Student: A leucine sits on one of this site's strands, where a strand and a helix of the minibinder both reach it. The target is a PilZ domain-containing protein from Pseudomonadota, possibly a single domain of it.

Target sequence: MPSPERRQGTRKPLKYTAMLAHTAGHRLCTLRELSLSGAMLDVGWGALTHDAPVRLMVDLPVDSGVRGYTLSATVARVTTSGTALRFADLDAETLLALSQFLRTH

Starting binder: SEELQWVRRRGDMLVRLYRQGETFALVAEAGRYRVRVVIDSESEAETAIRFARMALEERAREA

The two are predicted to dock like this:
């Protein structure tokens, strides 16, 4: 039986459109990877720096259609291939929705 | 330097799309709130409109 904590870090590859909200503005971007702890964005927005607070707005498919979620995060790394985010303090509803999405998609 | 491409109404939201060289800026307004979203292609406008509504609704709740 796999350990729950170590197995829960699995990343799911995807091509979903999301919106990144930062003090410098909002930008539509592509969500390349998503996990319970973070995301990888296909965006090279020059105002983003390590540890910057951001909000990631995503649509996730649910039983009745598509529902929007706002994920509080910080910028973990900015590279030429994309921007990595680390989620912070996600509430229980958001974690449940994210967990269900990762299990089924 | 912004060049207006179109104006559309989505319910109580008025949406303008501007071209800015290689990218676009989508500006959505509802009531006293406004959000500006950078997008890379005009084809992304409908998705950007949906996220802009979400952002405008969040701002209205925070007031």

How do they meet?

Tutor: That leucine is target L28. Binder V38 pairs its backbone with target H26 and L28, while the binder's helix lays F51 across a patch around target M19 and M57. Every structure and outcome here is a computer prediction, not a measurement.

Student: What does the binder mutant E44R+A48L+R50L+F51I do?

Tutor: It ranks far worse than the start. In the original helix, E44 touches target L28, A48 grazes it, R50 forms a salt bridge with target D59, and F51 covers its broad patch. The mutant cannot be placed reliably, so no single substitution can be blamed.

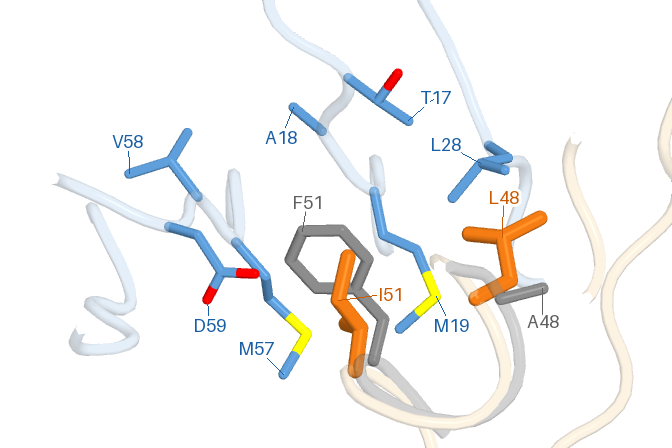
F51I and A48L are overlaid on the starting pose near target M19, L28 and M57, with old side chains gray, new ones orange and target residues blue. These views use one predicted model apiece and draw its polar contacts as dashes; some don't hold up in repeat predictions, and the text doesn't count them.

Student: And V35A, in the strand?

Tutor: That ranks worse. Valine rests against target H26, which alanine hardly reaches. Binder R36 gains a hydrogen bond to H26 involving the backbone, apparently too little compensation.

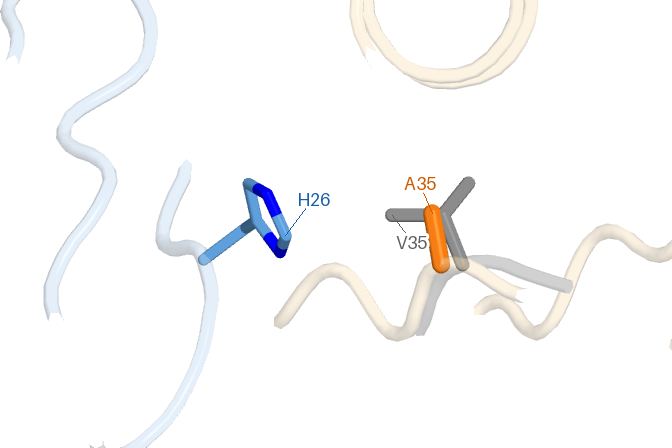
V35A is shown beside target H26.

Student: How does V38N fare?

Tutor: It is predicted to be harmful. The backbone pairing survives, and asparagine adds a hydrogen bond to the backbone of target H26, but valine's packing against target R27 disappears. That packing seems to be worth more.

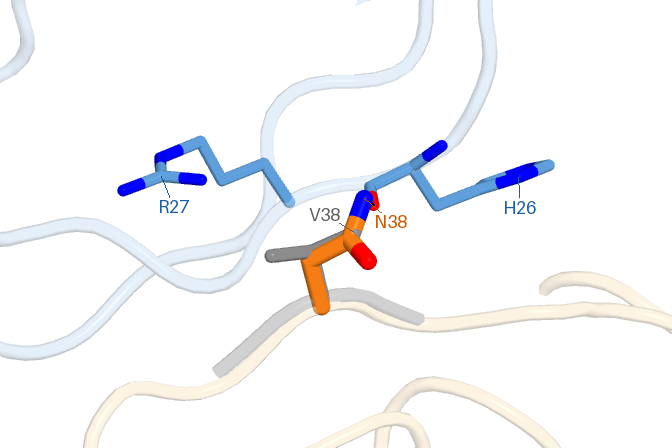
V38N appears with target H26 and R27.

Student: What about V38W+A48I?

Tutor: This mutant also ranks worse. Tryptophan keeps valine's contacts, while I48 finds no lasting partner. Binder V35 loses target H26, and binder E44 and T47 lose target L28, although the helix gains contacts farther along. The added bulk may shift the binder.

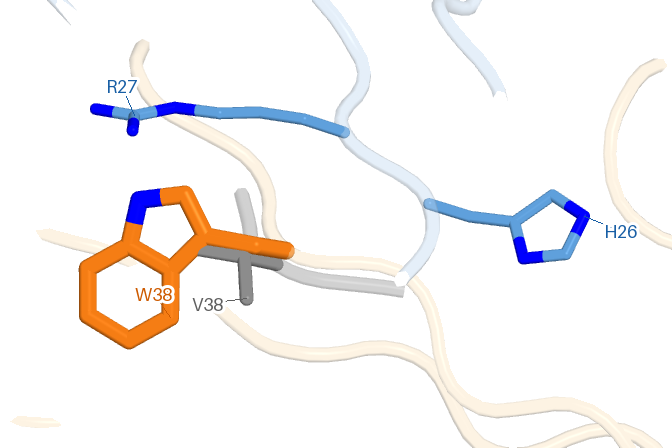
V38W is drawn next to target H26 and R27.

Student: What happens with D40W+E58Y?

Tutor: It ranks far worse. The loop residue D40 gives up a salt bridge with target R27, and tryptophan only brushes target L28. Y58 hydrogen-bonds to target R55 and lies against target T70, but lacks glutamate's salt bridge to R55. Either lost charge pair could matter.

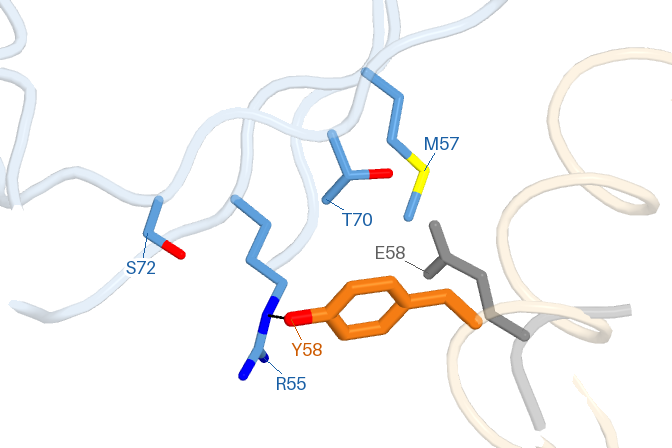
E58Y is shown among target R55, M57 and T70.

Student: And I39M?

Tutor: It ranks better and becomes the running best. Both side chains reach from the strand to target L28, but binder V37 and A48 now pack there too, while F51 lets go of it. Flexible methionine may let its neighbours settle around the leucine.

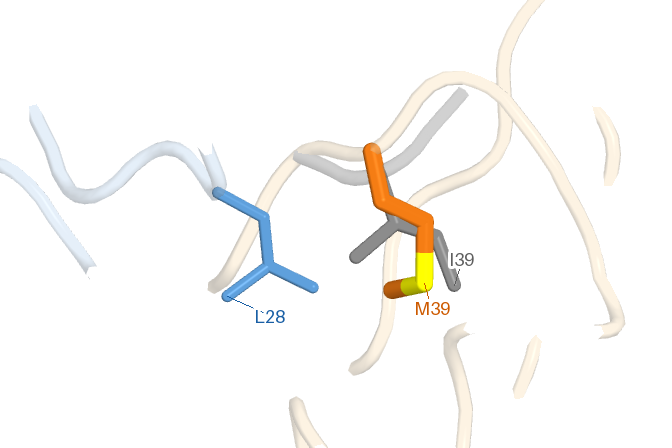
I39M is shown at target L28, with the old binder overlaid on the new pose.

Student: On that background, what does R36Y+E44I+F51Y+E58H do?

Tutor: It is predicted to be very harmful. Positions 36 and 44 keep their contacts, and Y51 even adds hydrogen bonds to the backbone of target T17 and D59. However, H58 merely leans on target R55, losing the salt bridge and the hold on target T70, and binder D40 parts from target R27. Those losses may outweigh the new bonds.

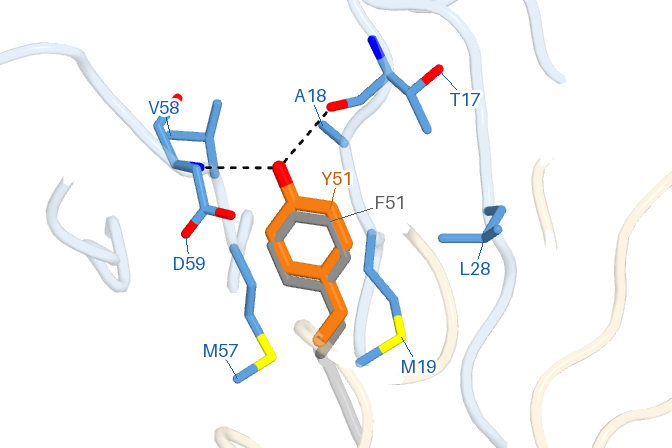
F51Y is surrounded by target residues including T17, M19, M57 and D59.

Student: What about A48I alone?

Tutor: It ranks far worse than the running best. Alanine fits against target L28, whereas isoleucine makes no stable contact. Binder V38, E44 and F51 lose target R27, L28 and M57 respectively, and other contacts form instead. Probably the larger residue lacks room and displaces the interface.

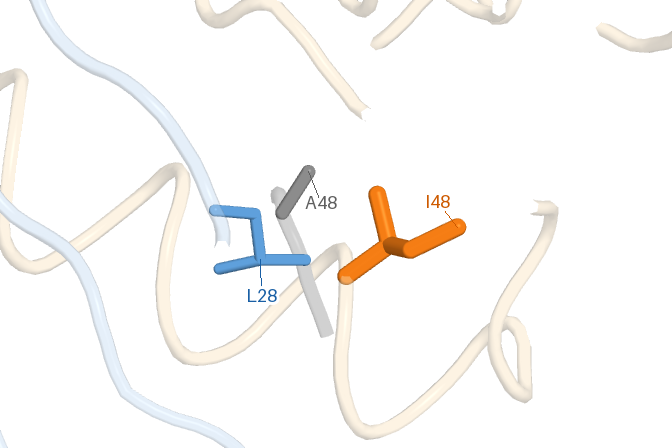
A48I appears beside target L28.

Student: How does E44Q+E58L do?

Tutor: This pair ranks better and joins I39M in the running best. Q44 still touches target L28. L58 loses target T70 and trades the salt bridge with target R55 for packing, which arginine's hydrocarbon stem allows. Binder E62 takes over the bridge, so R55 may benefit from both kinds of partner, though neither substitution is tested alone.

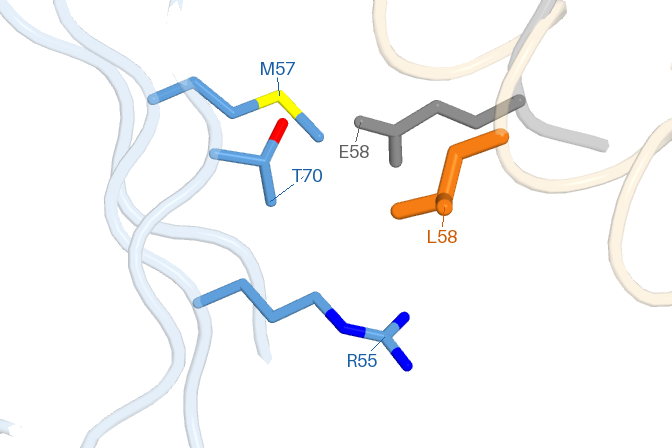
E58L is drawn with target R55, M57 and T70.

Student: And Q20E+F24Y?

Tutor: It is predicted to be harmless, ranking about level, and is not kept. These positions lie on other binder strands, with no persistent target contact before or after.

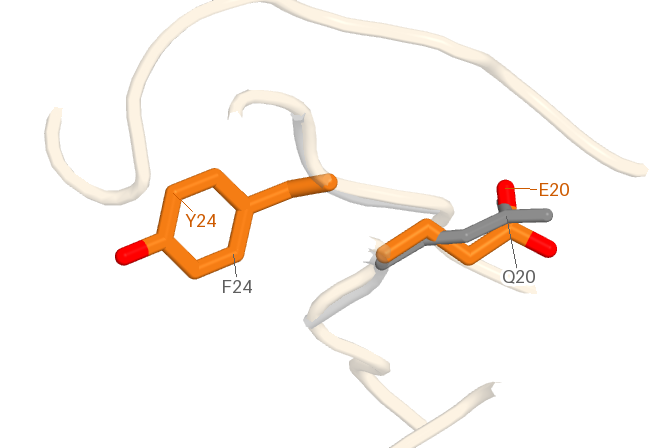
Q20E and F24Y are shown with no target residue close enough to draw.

Student: What comes of R36L+V37Q?

Tutor: It ranks far worse. R36 only grazes target H26, but V37 nestles against target M19 and L28. A polar glutamine plausibly suits that greasy spot poorly, although there is no dependable pose to confirm it.

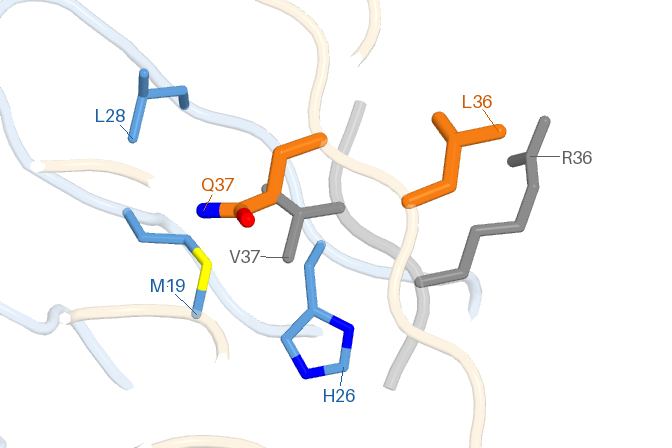
V37Q and R36L appear near target M19, H26 and L28.

Student: What about V35I+R36Q+M54K+L58N?

Tutor: That mutant ranks worse. Contacts at 35 and 36 hold. K54 exchanges methionine's packing on target M57, G68 and Y69 for a salt bridge with target D59, which binder F51 stops touching. N58 leaves target R55, and the bridge from binder E62 breaks. Polar residues seem a poor replacement for this nonpolar stretch of helix.

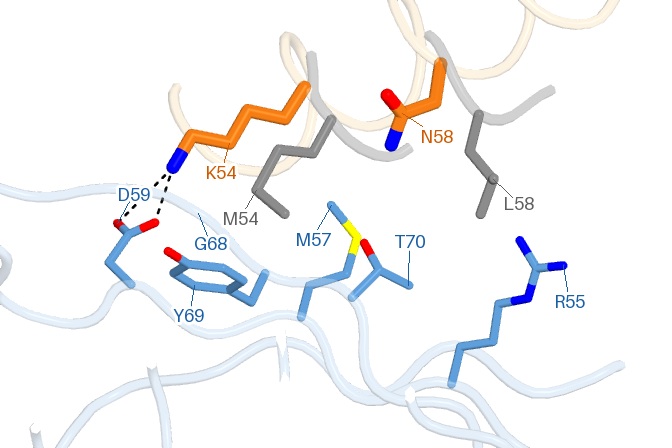
M54K and L58N are shown with target R55, M57, D59, G68, Y69 and T70.

Student: And E2R+T47I?

Tutor: The ranking is essentially unchanged, so the running best stays. Loop position 2 has no regular target partner, and isoleucine at 47 meets target T17 just as threonine does.

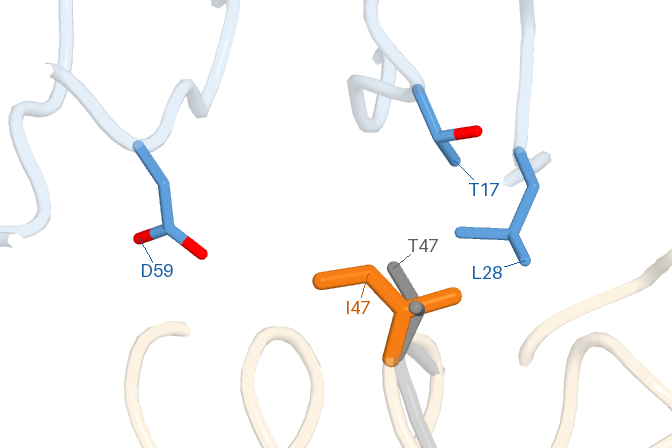
T47I is drawn near target T17, L28 and D59.

Student: How does V38K+A48L+R50A+M54F fare?

Tutor: It is predicted to be strongly harmful. No trustworthy pose emerges, but alanine cannot keep R50's bridge to target D59, and the other substitutions alter residues that rest on target R27, L28 and M57. Given A48I, crowding at 48 is a reasonable suspect.

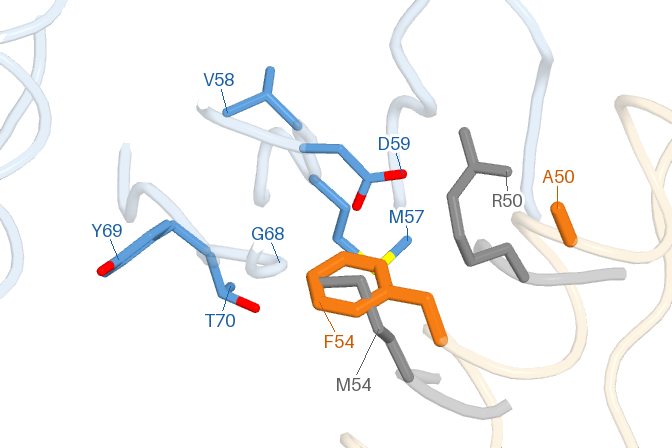
M54F and R50A appear with target residues including M57, D59 and Y69.

Student: What does R36S+V37F+A55L+E62Q do?

Tutor: It ranks far worse, and its placement is also uncertain. Larger residues might not fit where V37 meets target M19 and L28, or where A55 meets target M57. Neutral Q62 also cannot form a salt bridge with target R55.

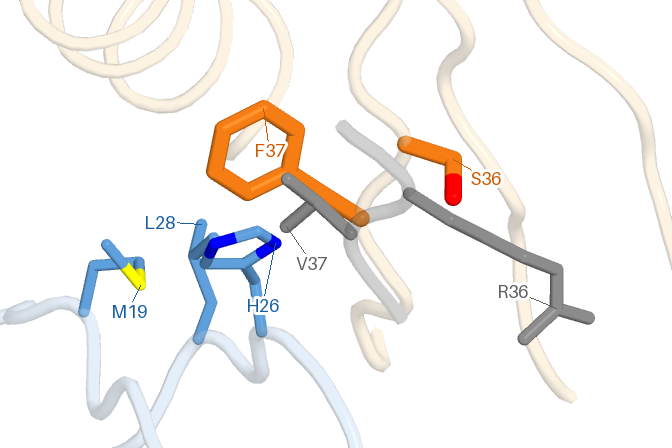
V37F and R36S are shown by target M19, H26 and L28.

Student: And Q20E+Y33F+T47I+R59Q?

Tutor: This combination is predicted to be helpful and is carried forward. I47 still touches target T17, positions 20 and 33 make no sustained contact, and Q59 drops arginine's faint touch on target H26. The contacts do not explain the gain, and Q20E and T47I each appear in earlier mutants that rank level.

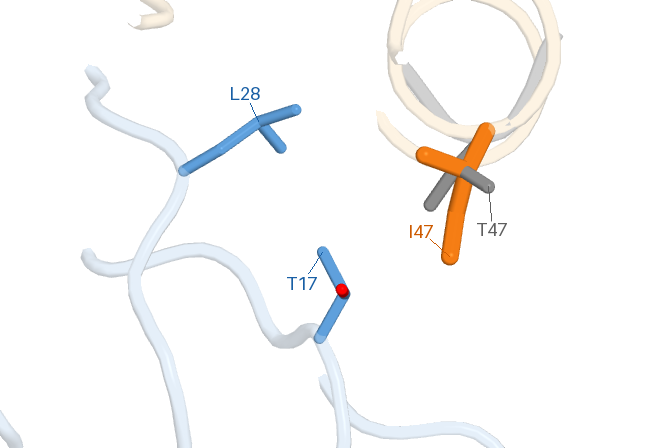
T47I appears alongside target T17 and L28.

Student: Which design is best overall?

Tutor: The one carrying Q20E+Y33F+I39M+E44Q+T47I+E58L+R59Q. It ranks far better than the start, and its interface is predicted with confidence.

Final binder: SEELQWVRRRGDMLVRLYREGETFALVAEAGRFRVRVVMDSESQAEIAIRFARMALELQAREA

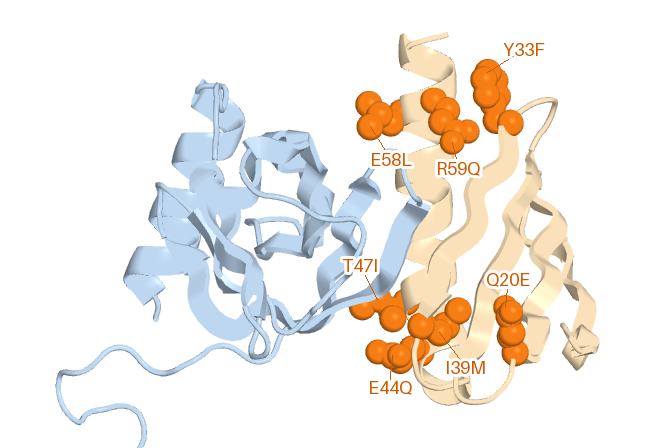
The whole final complex is shown with the target pale blue, the binder pale orange and side chains that differ from the start as orange spheres.

Student: So what does this target want from a binder?

Tutor: The predictions favor a strand whose backbone pairs with target H26 and L28, carrying valines at 35, 37 and 38 and methionine at 39. On the helix, they favor a small alanine at 48 beside target L28, and nonpolar F51, M54 and A55 over target M57. Around that core, binder D40, R50 and E62 pair with the opposite charges of target R27, D59 and R55, while binder L58 lies against R55.

The clearest things to avoid are bulk at 48, alanine at 35 and asparagine at 38. Polar or aromatic residues at 37 and 54, replacing F51, and losing a salt bridge without a substitute also look unfavorable, though that evidence comes from combined substitutions. In these models, an extra hydrogen bond does not make up for lost packing or charge pairing.